The binder covered a surface of protease synthase and sporulation negative regulatory protein PAI 1 that ran from a helical stretch to a strand and its adjoining loop, mixing exposed aromatic side chains with charged and polar ones.

Target sequence: MKLVIRKMNEEDIQQVQQVAKISWNHTYEGIIPREVQDNFLQSAYNDAMMHRRLEQSIVFVAEMEGKIVGFANFSGVKDEGKVELAAIYLYPEFQGNGIGTKLLEKGIIYLDGVKEMYINVEKDNAIGKAFYEAKGFQVVSEFDDDFDGHILKTIRMKLLV

Starting binder: EDTWEEIEKLPAIIRSFIELFLDYLEEGGDEEEAEREIRELLRGFGHEKYFDVVIEYLREKLR

Computed backbone of the complex, before any changes:
Amino acid sequence: MKLVIRKMNEEDIQQVQQVAKISWNHTYEGIIPREVQDNFLQSAYNDAMMHRRLEQSIVFVAEMEGKIVGFANFSGVKDEGKVELAAIYLYPEFQGNGIGTKLLEKGIIYLDGVKEMYINVEKDNAIGKAFYEAKGFQVVSEFDDDFDGHILKTIRMKLLV
Amino acid sequence: EDTWEEIEKLPAIIRSFIELFLDYLEEGGDEEEAEREIRELLRGFGHEKYFDVVIEYLREKLR
């Protein structure tokens, strides 16, 4: 099985949208109502927003034998070394195999001058939180995100690079 | 005081997109297109009432 980590291109949009949908449905089952998930996905991962990400941010895909199985979306480097890891998602059956680590490492290497990387993770997303803790991210704050009336308890974490 | 305080009330994902729209507009992007996309994004999260303050924030940053 050959894994390739590479920059996303326009031809990848539909596959990335599918990873986002499946990963969200799995990750937030029992945490976020499906209708709220669907509204988020339609609003944040429609074709226009995917093009905005491609043009205005950095996206890497994880490709296994020609199939995209995960992606990570990074901001540019701002404020003297700060980067936002806006999203990292994998198909559920590909989690726990080091692919998320390779996506994270690719972004750190590619983004020249990174000193601090930030993520936001929902408090009840135990798998995601454990991944970030294992990579050395530490909690810096907690806040509420209001998703169309559904309050999502969110933890912000930082990694010193 | 003012627009940033209101923007901080929005979900983190929306705030990160606002930065992408700012980058797009700074590079000479189409204002009408960006405003349409921003409105749809805000509506999808139940935050369309913040549209005017988001546009004001972007215009302040672009000056």

The binder's second helix lay against target F40, A44, M49, R52, R53 and Q56, while binder P11, A12, F45 and H47 met the target between F143 and D148. Each variant was built on the running best, initially the starting binder, and was set aside unless predicted to improve on it. Nothing was made or tested: all structures and binding outcomes were computed.

## Variant 1

G44N + F45H vs. the running best: predicted binding favored the running best by a wide margin. Binder G44 had grazed target N39 and S43, while F45 had rested on target F40, S43 and F147, with a backbone hydrogen bond to D148. The variant could not be placed reliably, perhaps because polar histidine suited that aromatic patch poorly.

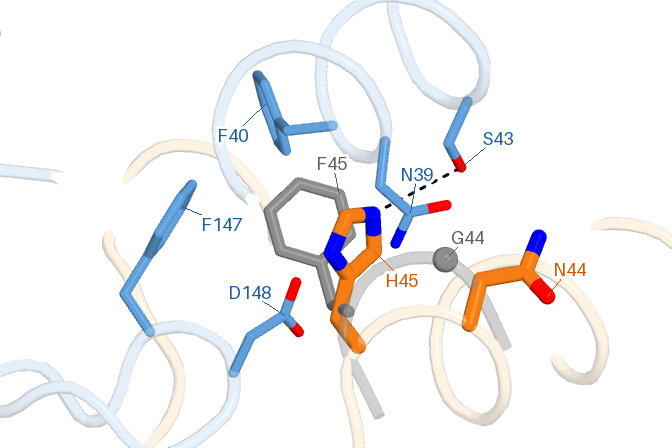
G44N + F45H near target N39, F40, S43, F147 and D148, with old side chains gray, new ones orange and target residues blue. Each close-up shows one of several predicted models, with close polar atoms joined by dashes; the text follows the consensus of the predictions, so the two can differ.

## Variant 2

The P11V + F45Y variant was expected to bind far more weakly than the running best. Binder P11 had lain against target D145 and F147, and no dependable complex emerged. Losing proline's rigidity or pushing a hydroxyl toward the aromatic patch could each have been responsible.

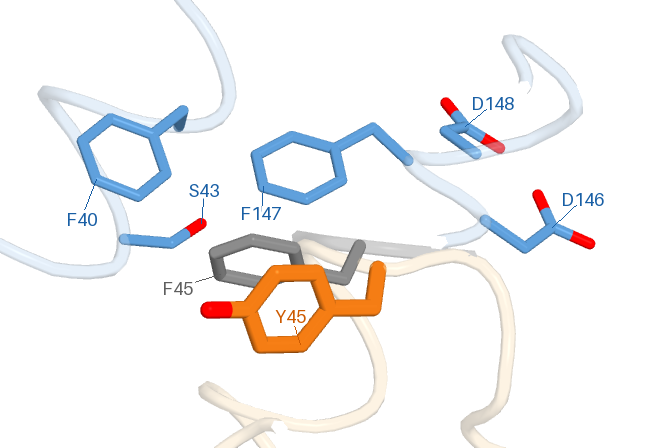
F45Y, overlaid on the earlier pose, near target F40, S43, F147 and D148.

## Variant 3

Carrying Y24L + L41A, the modelled complex appeared far less stable than the running best. Binder Y24 had leaned on target R52 and Q56 and made a backbone hydrogen bond with Q56, while L41 had covered target S43. Both side chains shrank, plausibly removing needed packing, and the binder's position became uncertain.

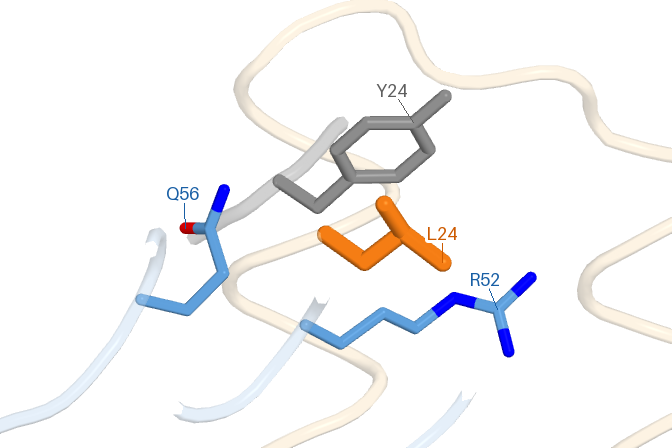
Y24L beside target R52 and Q56.

## Variant 4

F17L + F45M vs. the running best: the predicted advantage went to the variant, and both replacements were carried forward. Binder L17 kept target A44 and M49 but lost R53, and M45 kept F40, S43 and F147 without the D148 hydrogen bond. Binder I13 newly reached target F147, and L20 reached R52. Trading rigid rings for adaptable nonpolar chains may have let the helices settle, though neither replacement was isolated.

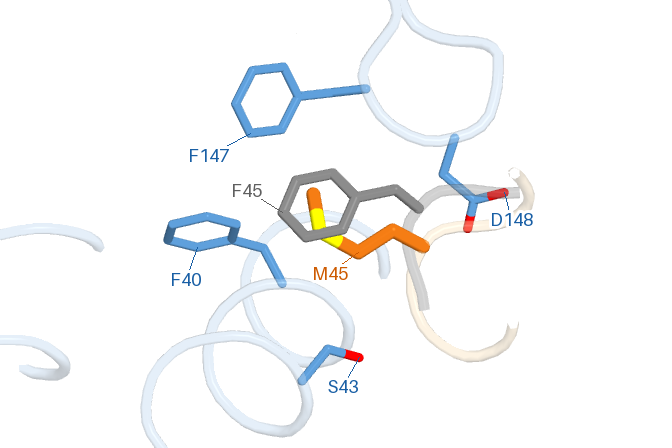
F45M among target F40, S43, F147 and D148.

## Variant 5

The S16F + K61Q variant was predicted to bind more strongly than the running best, and took its place. Binder S16 had made no lasting contact, whereas F16 lay across target N73, S75 and A86. Binder L17 shifted from target M49 to R53, and L20 added S57. Position 61 stayed off the interface, so the ring covering unused surface seemed the likelier cause, although it was not tried alone.

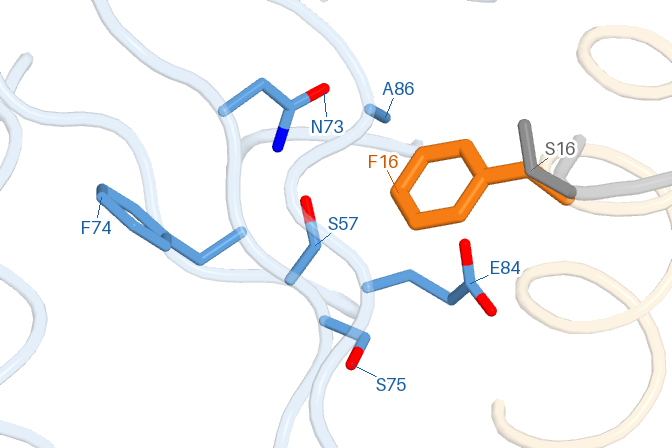
S16F near target N73, S75, E84 and A86.

## Variant 6

With L17K + Y24R, the computed complex looked much less stable than the running best and had no trustworthy arrangement. Binder L17 had touched target A44 and R53, and Y24 had touched R52 and Q56. Both replacements brought positive charge toward target arginines, making repulsion a reasonable explanation.

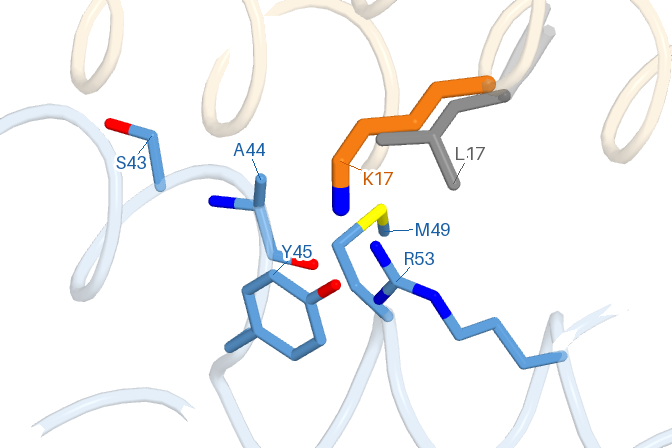
L17K, overlaid on the earlier pose, near target A44, M49 and R53.

## Variant 7

R15P + M45F vs. the running best: a large predicted advantage to the running best. Binder R15 had only brushed target F143, but proline there could have distorted the second helix. Binder F16 moved from target N73 and S75 to M49 and R53. F45 met target F40, S43 and A44, losing F147 and the D148 backbone hydrogen bond that M45 had by then regained.

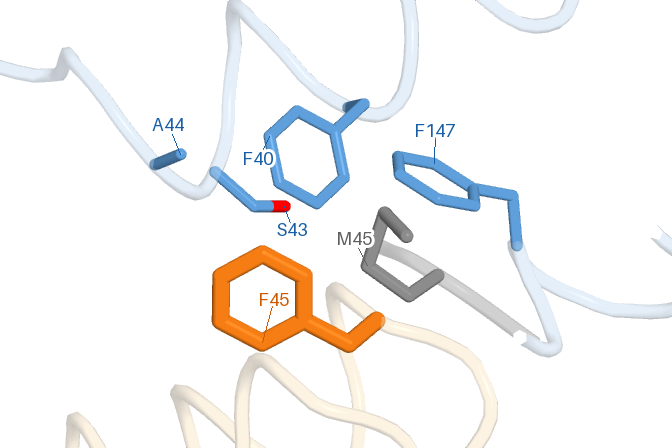
M45F among target F40, S43, A44 and F147.

## Variant 8

The E6I + F16Y variant was expected to bind on par with the running best. Binder position 6 remained away from the target. Y16 preserved the ring's contacts, added target E84 and hydrogen-bonded to N73. That bond may merely have repaid the cost of taking the hydroxyl out of water.

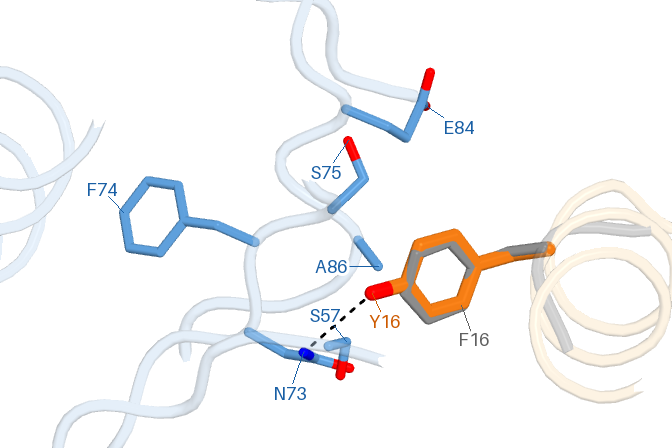
F16Y near target N73, S75, E84 and A86.

## Variant 9

Carrying I13Y + L41F, the predicted complex appeared far less stable than the running best. Binder Y13 still met target F40 and F147, and F41 added A44 to S43. However, binder A12, L17 and L20 lost target F143, R53 and S57 respectively, suggesting that the added bulk displaced the second helix.

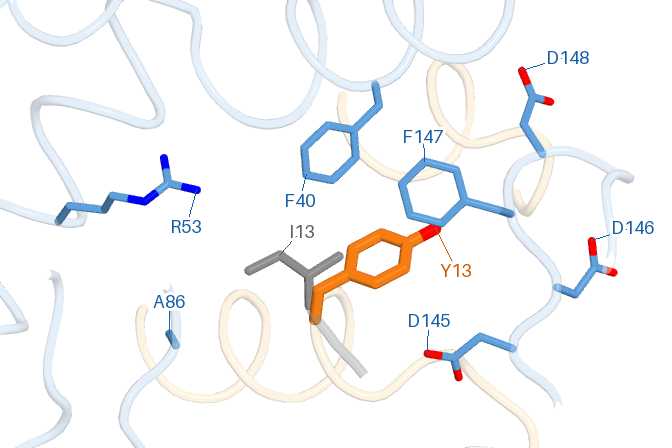
I13Y near target F40, R53 and F147.

## Variant 10

P11Y + L41I vs. the running best: the running best led by far in predicted binding. Binder Y11 reached beyond target F147 to W24, D145 and L152, while I41 left S43 for M49. The ring's wider reach came with losses along the second helix, where binder A12, I13 and L17 parted from target F143, F147 and R53 respectively.

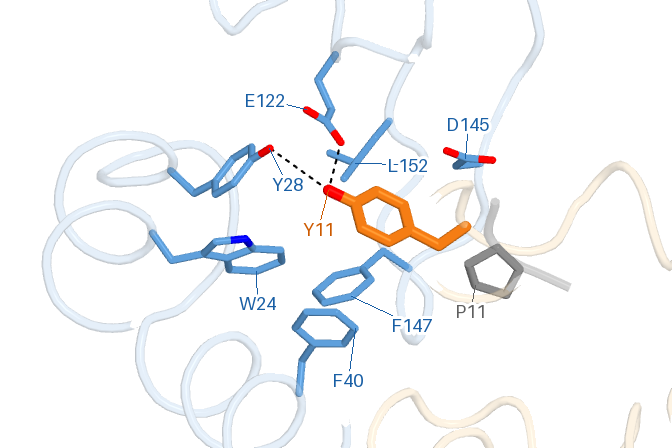
P11Y among target W24, D145, F147 and L152.

## Variant 11

The I13P + A34V variant was predicted to bind about as well as the running best. Binder P13 retained target F40 and F147, and position 34 stayed off the interface, though M45 lost its D148 hydrogen bond. Proline was probably tolerated because it was compact, nonpolar and in the helix's first turn.

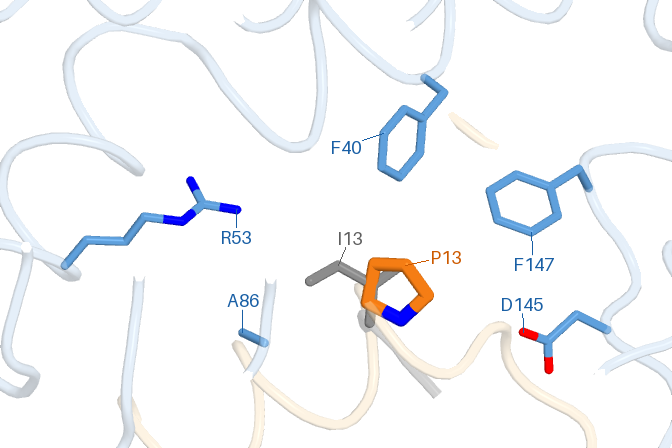
I13P beside target F40 and F147.

## Variant 12

With A12R + F16L, the modelled complex seemed much less stable than the running best. The binder sat differently: R12 formed salt bridges with target E122 and D145 but lost A12's contact with F143, while L16 left N73, S75 and A86 for A44 and M49. The new charge pairs apparently could not compensate for the original fit.

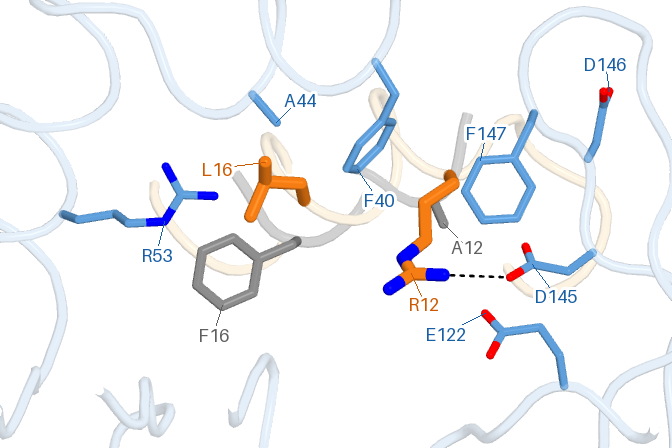
A12R + F16L, with the old binder overlaid on the new pose, near target A44, E122, D145 and F147.

## Variant 13

L20Q + L41Y vs. the running best: predicted binding strongly favored the running best. Binder L20 had nestled among target R52, R53, Q56 and S57, whereas Q20 kept only Q56. Leucine probably suited the nonpolar stems of those arginines better. Binder Y41 added target A44 to S43, but its bulk may also have hurt.

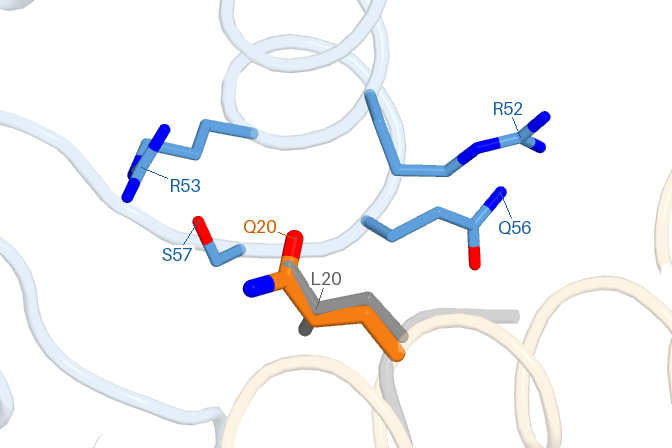
L20Q among target R52, R53, Q56 and S57.

## Variant 14

The F21L + M45F variant was expected to match the running best in binding. Binder L21 kept target M49 and R52, so a ring seemed dispensable there. F45 held target F40, F147 and the D148 hydrogen bond, adding A44. This tie pointed to R15P as the main problem in variant 7.

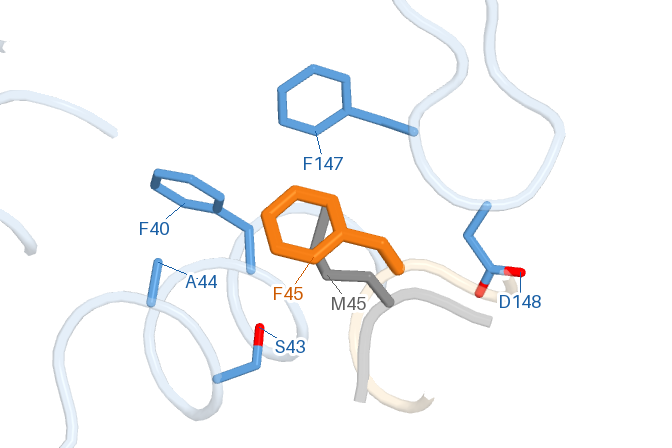
M45F near target F40, A44, F147 and D148.

## Variant 15

Carrying L20G + H47F, the computed complex appeared far less stable than the running best. Binder G20 scarcely reached target Q56, giving up leucine's packing and possibly loosening the helix. Binder F47 still touched target D146 but could not reproduce histidine's hydrogen bond to its backbone. Either loss could have mattered.

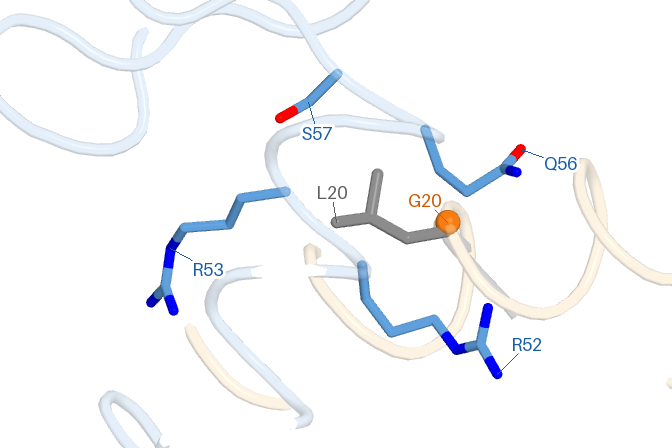
L20G near target R52, R53, Q56 and S57.

## Variant 16

D23T + G44H vs. the running best: a predicted tie. Binder T23 stayed against target Q56 but gave up the salt bridge to K78. Binder H44 exchanged glycine's backbone hydrogen bond with target S43 for packing on Q42 and S43 and a hydrogen bond to Q42. These polar contacts may have offset each other or mattered little.

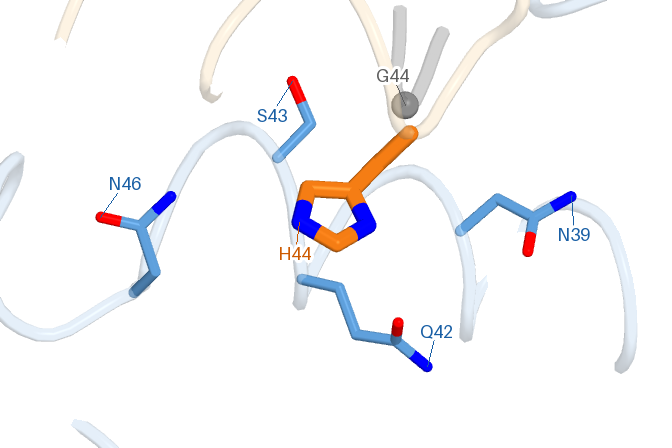
G44H near target N39, Q42 and S43.

## Variant 17

The P11Y + R15V variant was predicted to bind much more weakly than the running best, and could not be positioned reliably. Binder P11 had rested on target F147, and R15 had skimmed F143. Losing the loop proline was again a suspect, though valine's poor fit in helices offered another explanation.

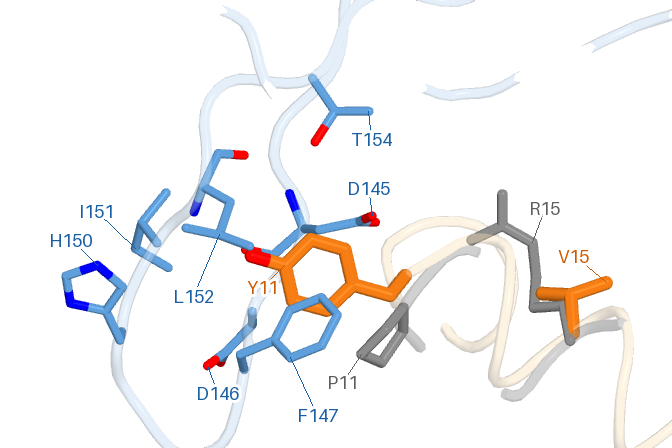
P11Y + R15V, overlaid on the earlier pose, near target D145, F147 and L152.

## What the target favored

The best design was variant 5, carrying S16F + F17L + F45M + K61Q. Its interface was modelled with confidence, and it was predicted to bind far better than the start.

Final binder: EDTWEEIEKLPAIIRFLIELFLDYLEEGGDEEEAEREIRELLRGMGHEKYFDVVIEYLREQLR

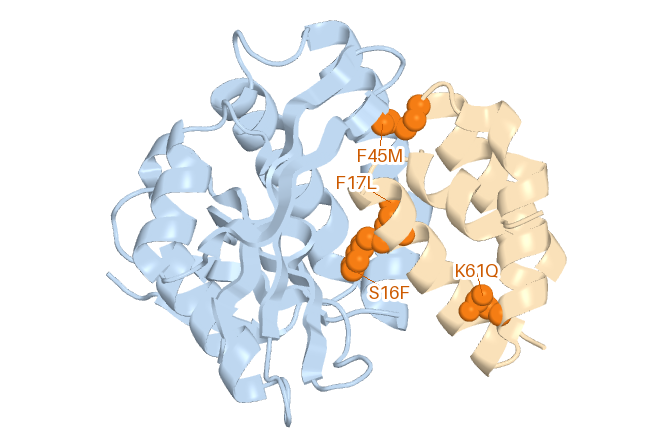
The final complex, with the target pale blue, the binder pale orange and side chains differing from the start as orange spheres.

The predictions favored nonpolar packing around target F40 and F147, from isoleucine or proline at binder position 13 and methionine or phenylalanine at 45. They favored phenylalanine or tyrosine at 16, over target N73, S75 and A86. Against the target's helical stretch, they favored leucine at 17 and 20, phenylalanine or leucine at 21, and tyrosine at 24. Binder A12 and H47 supplied hydrogen bonds to target D145 and D146, and E37, never varied, paired with R52.

Every variant replacing binder P11 or L41 fared much worse in prediction, so both seemed worth keeping, although replacements always came in pairs and blame remained uncertain. With the same caution, the predictions argued against positive charge facing target R52 and R53, extra bulk at binder 12 or 13, proline at 15, glutamine or glycine at 20, and polar rings at 45.